Minibinder variants against a Lactobacillus helveticus UPF0236 protein

The target was the UPF0236 family transposase-like protein from Lactobacillus helveticus, possibly a single domain of it.

Target sequence: MESIIADIVKIIKSENNVLAREKALMCYFFDLMGELMKLALEEVDVGLVDETKKQGYQIEKKNKRSVVTVFGEISYWRRRYVCPGRKAKYPLDQLMGYDKYKRYSVLAVKNILQVSAVSTYRNTALAVNTLSSFNISHSQVGK

Starting binder: SLIDSIDKSTKEMGKLSSFENPEEKVAYLAAKIFISRVKNNPDPSEEEKEKAILAHMLFAFFFWLNNQ

Co-folded model of the target and the binder:
């Protein structure tokens, strides 16, 4: 599929401003990697079926979950398992160490962008613009 | 080939990783799965090859982040 290369060429041709072009390419890349992370999670979830059944569990249903990743918020489907006398579980969530209510802070996103962009000042400008759009206070959320 | 190169690279990075980061681990496992599907198919689709390449890049991204 040439669509990824074609999408990149389209962005390069349609954006004359250097910073806007770099931001558009970064957003495209992050969206693409977010979709790939979803596919990776769902594939690994399939791979956990046999081991989980050997432990005495049965698949109850698939449930959708959202998590915040370095690429942004993604949604994925994974299996819920049940076993008489035991607590129900999501083996994929256990593998990932995801808490039910865990969210990345604005500071964590800033640190990841700084690591990704440490080599050029252009990436610094992109990070500042990105962090301005993600700046949400934990105290405001808690209220 | 490109697929053979990313397979070799994925394996080498896998030897160097502690896999303490779960995103890195999932990306590694997915890269291995998608690469294997391409290598075991005598006529892989462009989509299958693309998934393998992108999953390798995803693993490489997390590997680089965690070994700064």

Every structure and effect on binding described here came from computation, not experiment.

The first variant combined A30→P and R37→M in the binder's second helix. A30 had rested against target A40, and R37 had formed a salt bridge with target E43. Compared with the starting design, its predicted binding was worse. The model could not place it reliably on the target. Proline may have distorted the helix, and methionine cannot form a salt bridge, but the pair did not separate these effects.

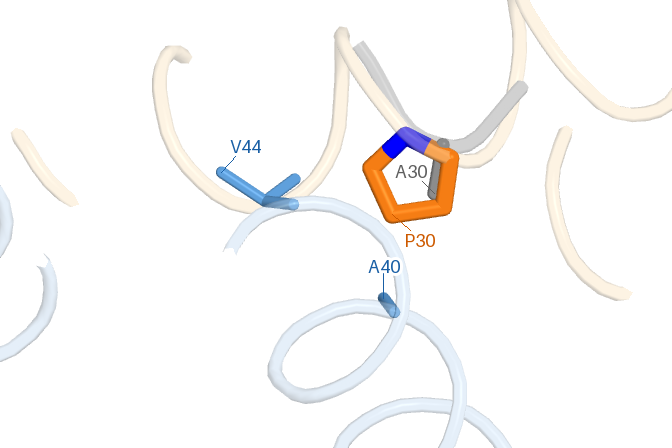
A30→P near target A40 and V44, with the variant overlaid on the earlier pose, the old side chain gray, the new one orange and target residues blue. Here and below, any dashes link polar atoms that lie close in one sampled model; the description keeps to bonds found in a majority of the models.

L54→M changed a third-helix leucine that lay against target I4 and L36. Recognition of the target was predicted to continue essentially unaltered, and the starting sequence remained the working design. Methionine kept those contacts and also reached target L32. A flexible hydrophobic side chain of similar size could apparently stand in for leucine.

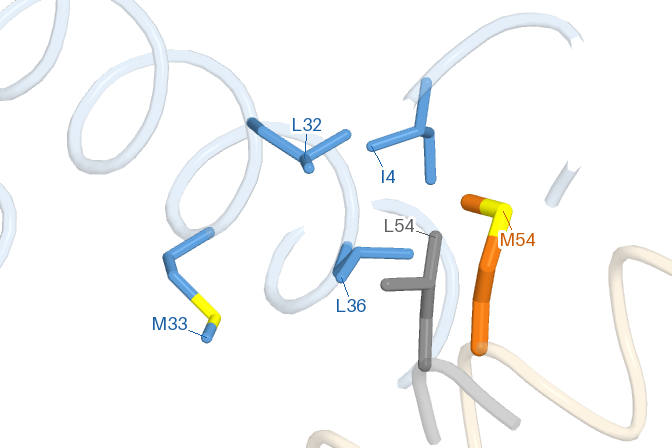
L54→M with target I4, L32, M33 and L36.

L65→M altered a residue near the end of the third helix that had no consistent contact with the target. Predicted binding stayed level, and the mutation was not kept. Methionine found no lasting partner either, which probably explained the lack of effect.

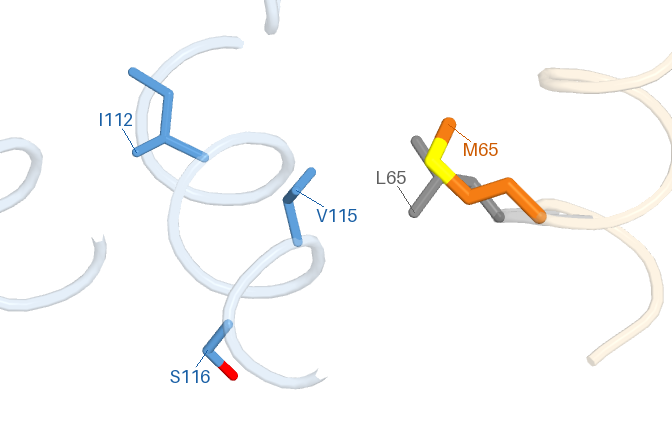
L65→M with target I112, V115 and S116.

E47→D and K51→R were made together in the third helix. E47 had not engaged the target, and K51 had only grazed target L39. The variant's computed binding was equivalent to that of the working design, which was retained. Neither new side chain held on to the target. Both mutations preserved charge at the margin of the interface, so little of the chemistry had changed.

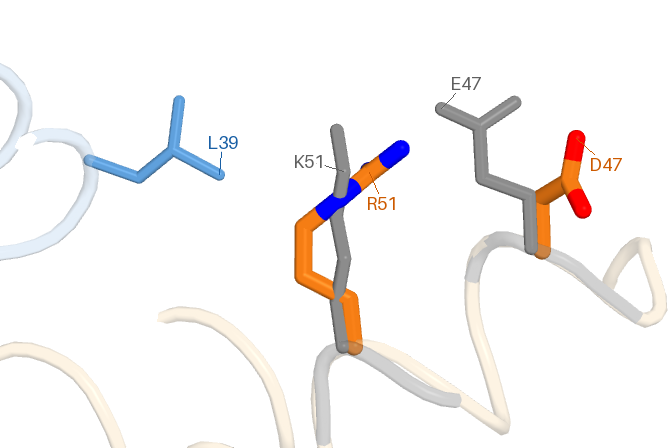
K51→R and E47→D with target L39.

A55→P and L65→Y replaced two third-helix residues without regular target partners. With both in place, recognition was expected to remain about the same, and neither was adopted. P55 brushed target L39, while Y65 lay against target L107 and N111 and hydrogen-bonded to N111. Elsewhere, binder E23 gained a hydrogen bond to target S105, but binder K25 and F62 lost contact with target L95 and V70, respectively. Gains and losses may have cancelled.

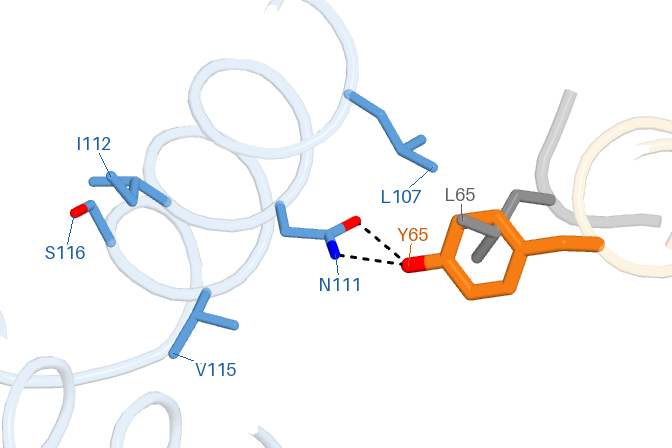
L65→Y with target L107, N111, I112, V115 and S116.

P22→G removed a proline at the start of the second helix, where it had leaned on target M96. Predicted binding rose, and this variant became the working design. Glycine only skimmed target L95 and M96, but binder K25 gained a hydrogen bond to the L95 backbone and binder V26 reached target V44. Removing the rigid ring may have let this end of the helix settle more closely.

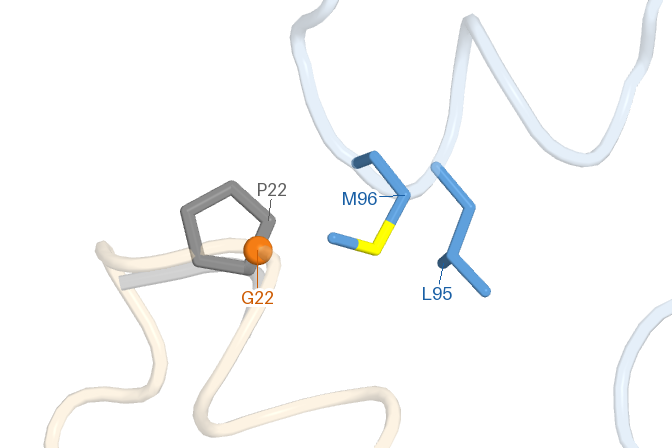
P22→G with target L95 and M96.

F34→W and N66→D came next. F34, in the second helix, had lain against target E43, and N66, near the C-terminus, had lightly touched target L107. Against the working design, predicted binding was far better, and both mutations were carried forward. W34 spread across target L36, L39, A40 and E43 and hydrogen-bonded to E43, while D66 had no persistent contact. Tryptophan's broad ring and NH donor suited a hydrophobic patch bordered by a carboxylate. That made it the likelier source of the gain, although it was not tested alone.

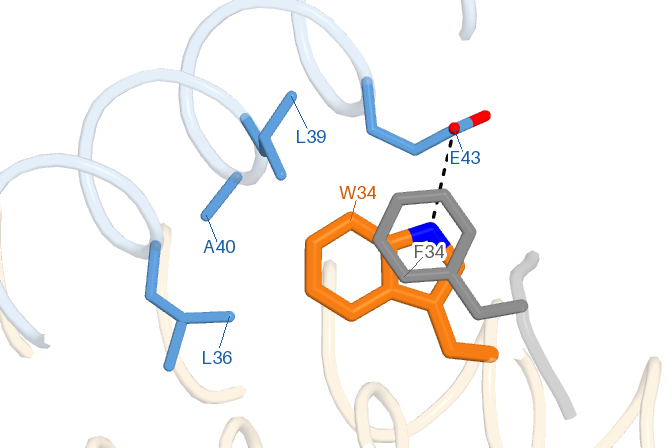
F34→W with target L36, L39, A40 and E43.

G22→P restored the original proline, alongside K32→R in the same helix. G22 had been in slight contact with target L95 and M96, and K32 had no stable partner on the target. Recognition was predicted to deteriorate, so the pair was dropped. Proline again met M96, and arginine stayed out of the interface. The result agreed with the earlier preference for glycine, though a contribution from R32 could not be excluded.

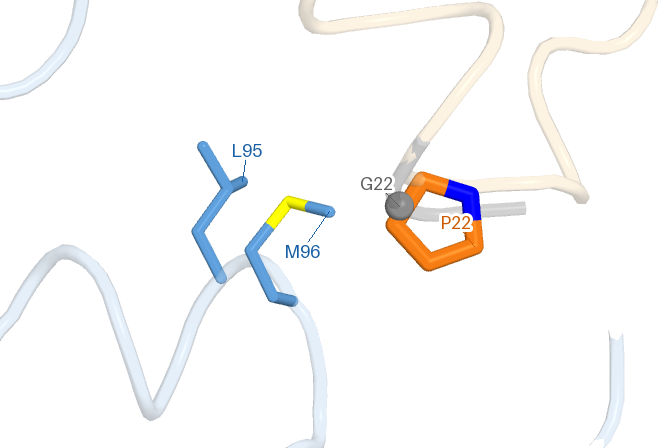
G22→P with target L95 and M96.

E46→G and A55→M changed third-helix residues that had grazed target M1 and L36, respectively. Modelled binding dropped, and the working design stood. G46 lost its contact, the binder shifted, and M55 took up target L36, L39 and A40, exactly the residues that binder W34 lost. Methionine seemed to compete with tryptophan for one patch, and glycine may also have loosened the helix.

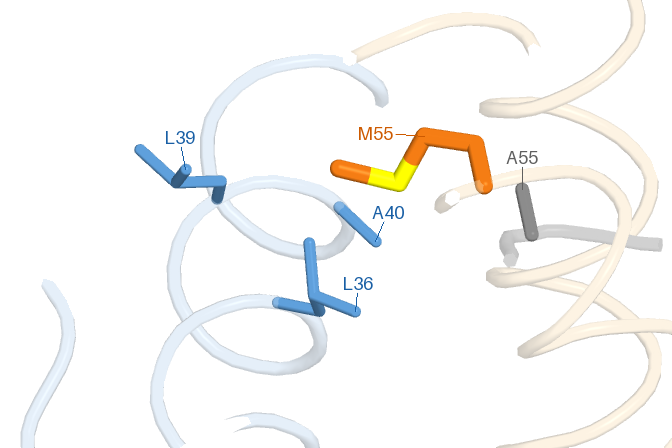
A55→M with target L36, L39 and A40.

L29→I and L54→I exchanged leucines that had sat against target V44 and L36, respectively. Predicted binding was worse than for the working design, and both leucines were kept. I29 still met V44, I54 touched target I4, L32 and L36, and binder L58 gained target M33. These contacts did not explain the decline. Isoleucine branches at the beta carbon, which may have suited one or both helical positions less well.

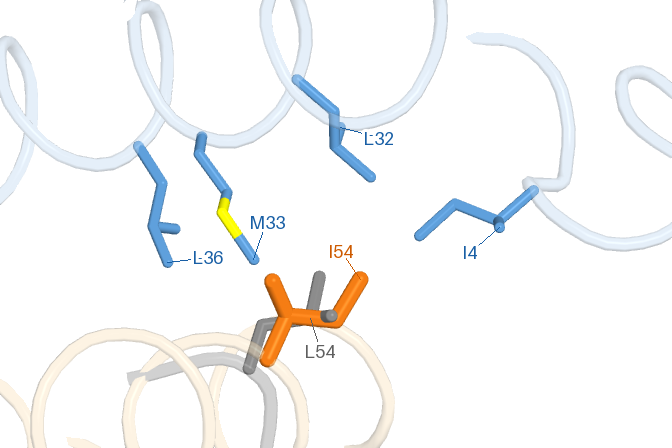
L54→I with target I4, L32, M33 and L36.

R37→E reversed the charge of the residue that formed the salt bridge with target E43. Recognition was expected to continue much as before, and arginine was retained. The new glutamate sat close to E43, like charge beside like charge, without an evident penalty. The salt bridge therefore seemed to contribute little, perhaps because it was exposed to solvent. This also pointed to proline as the likelier problem in the first variant.

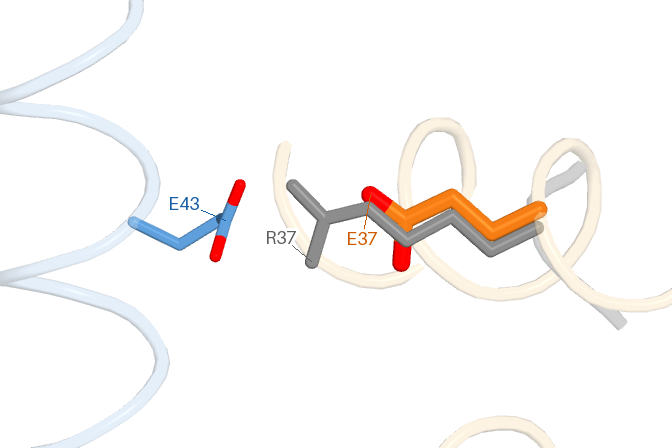
R37→E with target E43.

A30→L was paired with K51→E. A30 had faced target A40, and K51 had skimmed target L36 and L39. Predicted binding fell sharply, and the variant was discarded. No dependable bound arrangement emerged, so there were no new contacts to interpret. Crowding by leucine and the charge reversal were both possible causes.

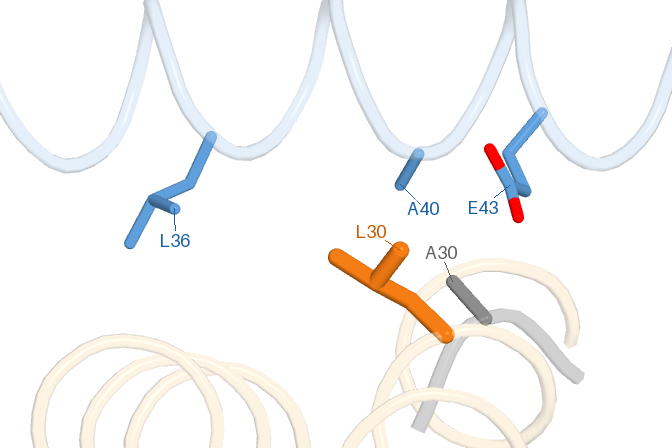
A30→L with target L36, A40 and E43.

K51→Y put an aromatic ring in place of the lysine at the edge of target L36 and L39. Its computed binding was worse than that of the working design, so lysine stayed. Tyrosine made firmer contact with L39, which did not account for the loss. The lysine's flexibility or positive charge may have mattered, consistent with the earlier tolerance of arginine.

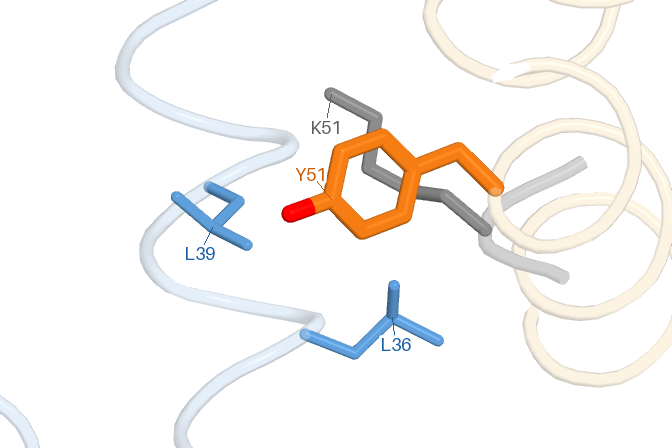
K51→Y with target L36 and L39.

A30→L was then made alone, at the alanine opposite target A40. Recognition was predicted to deteriorate severely, and the mutation was rejected. Again the binder could not be positioned with confidence, so leucine by itself was enough to reproduce the large loss seen with K51→E. The two alanines probably marked a close approach of binder and target helices, with no room for a bulky side chain.

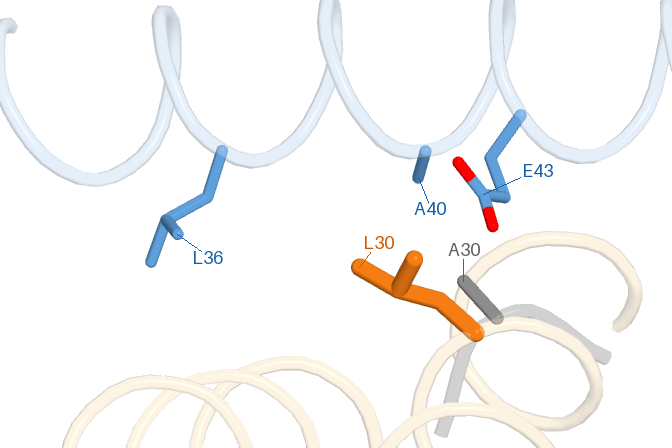
A30→L with target L36, A40 and E43.

L54→V shortened the leucine that rested on target L36. Binding dropped in the prediction, and the working design was unchanged. Valine touched target M33 and L36, and the binder added contacts elsewhere, including a hydrogen bond from its E50 to the backbone of target I4. These did not explain the outcome. As with isoleucine, beta branching may have fitted poorly where leucine and methionine were accepted.

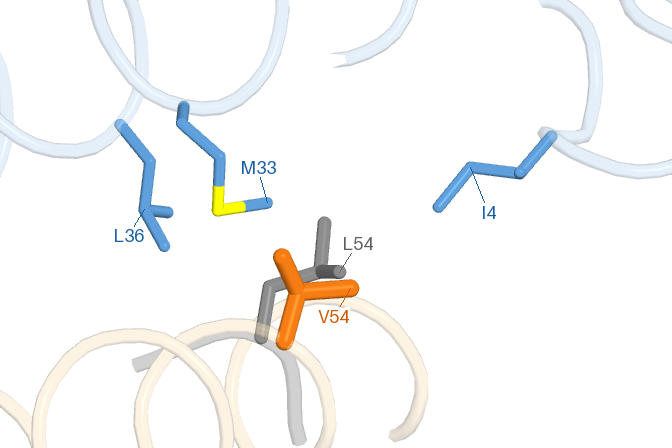
L54→V with target I4, M33 and L36.

K51→E and L54→F were combined. K51 had brushed target L36 and L39, and L54 had lain against L36. Relative to the working design, predicted binding was far worse, and neither was kept. E51 made no sustained contact, F54 met target I4 and L36, and binder W34 lost L36. The rigid phenyl ring may have disturbed the packing around the tryptophan, but the charge reversal could have shared the blame.

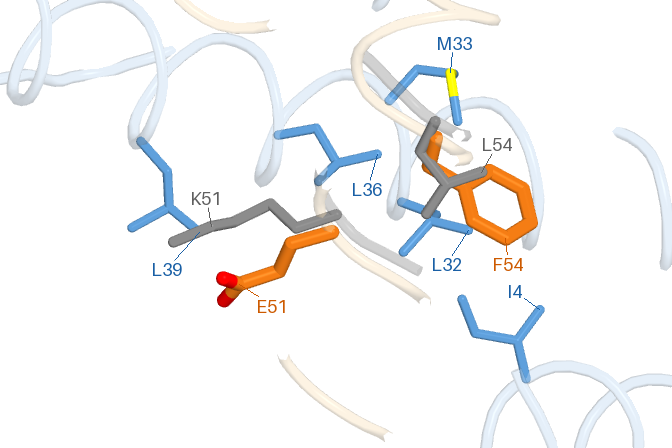
L54→F and K51→E with target I4, L32, M33, L36 and L39.

G22→A and K25→Q altered the start of the second helix, where G22 had skimmed target L95 and M96 and K25 had grazed L95. Recognition was expected to deteriorate, and the pair was set aside. A22 pressed on M96, as proline had, while Q25 remained marginal. Even a methyl group at position 22 may have held the helix away from the target, although losing the lysine could also have contributed.

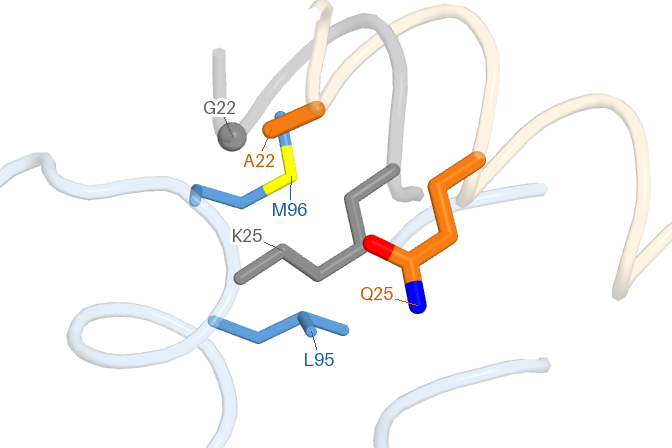
G22→A and K25→Q with target L95 and M96.

E24→V and F62→L were made together. E24, in the second helix, had no regular target contact, and F62, in the third, had lain against target M37 and F71. Predicted binding rose, and both mutations entered the working design. V24 stayed clear of the target, while L62 kept F71 and exchanged M37 for L107. Binder L58 gained target M33, binder L65 gained target V70, and the backbone of binder D66 hydrogen-bonded to target K110, though binder F61 lost V70. The smaller leucine may have let the helix seat more closely, but an indirect effect of V24 remained possible.

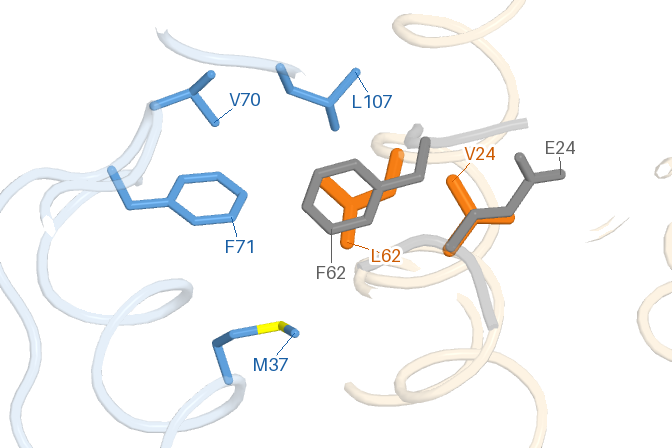
F62→L and E24→V with target M37, V70, F71 and L107.

That variant was the best overall, carrying P22→G, E24→V, F34→W, F62→L and N66→D. Its interface was modelled with confidence, and its predicted binding was far better than that of the starting design.

Final binder: SLIDSIDKSTKEMGKLSSFENGEVKVAYLAAKIWISRVKNNPDPSEEEKEKAILAHMLFAFLFWLDNQ

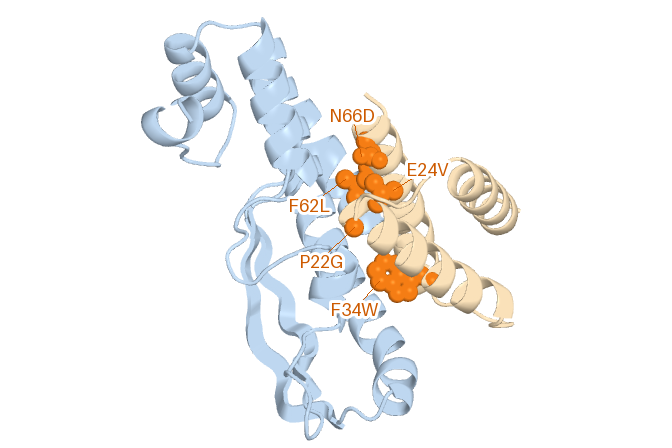
The final complex, with the target pale blue, the binder pale orange and side chains that differ from the start shown as orange spheres.

The predictions favored two helices laid across a largely hydrophobic target surface. On the binder's second helix, V26 covered target M37, A40, L41, V44 and M96, L29 met V44, and E23 hydrogen-bonded to S105. The preferred side chains were glycine at position 22, a small alanine at 30 opposite target A40, and tryptophan at 34, covering target L36, L39 and A40 while donating a hydrogen bond to E43. The salt bridge from binder R37 appeared dispensable.

On the third helix, the predictions favored leucine or methionine at 54, against target I4 and L36, and a positive, flexible residue at 51. Binder L58, F61, L62 and L65 formed a hydrophobic stripe over target M33, L36, M37, V70, F71 and L107, and the binder's C-terminal backbone hydrogen-bonded to target K110.

The clearest things to avoid were bulk at binder position 30, valine at 54, tyrosine at 51 and proline at 22. Paired mutations also argued, less directly, against proline at 30, alanine at 22, isoleucine or phenylalanine at 54, and a long side chain at 55 competing with W34. Added contacts often brought no predicted gain, and fit appeared to matter more.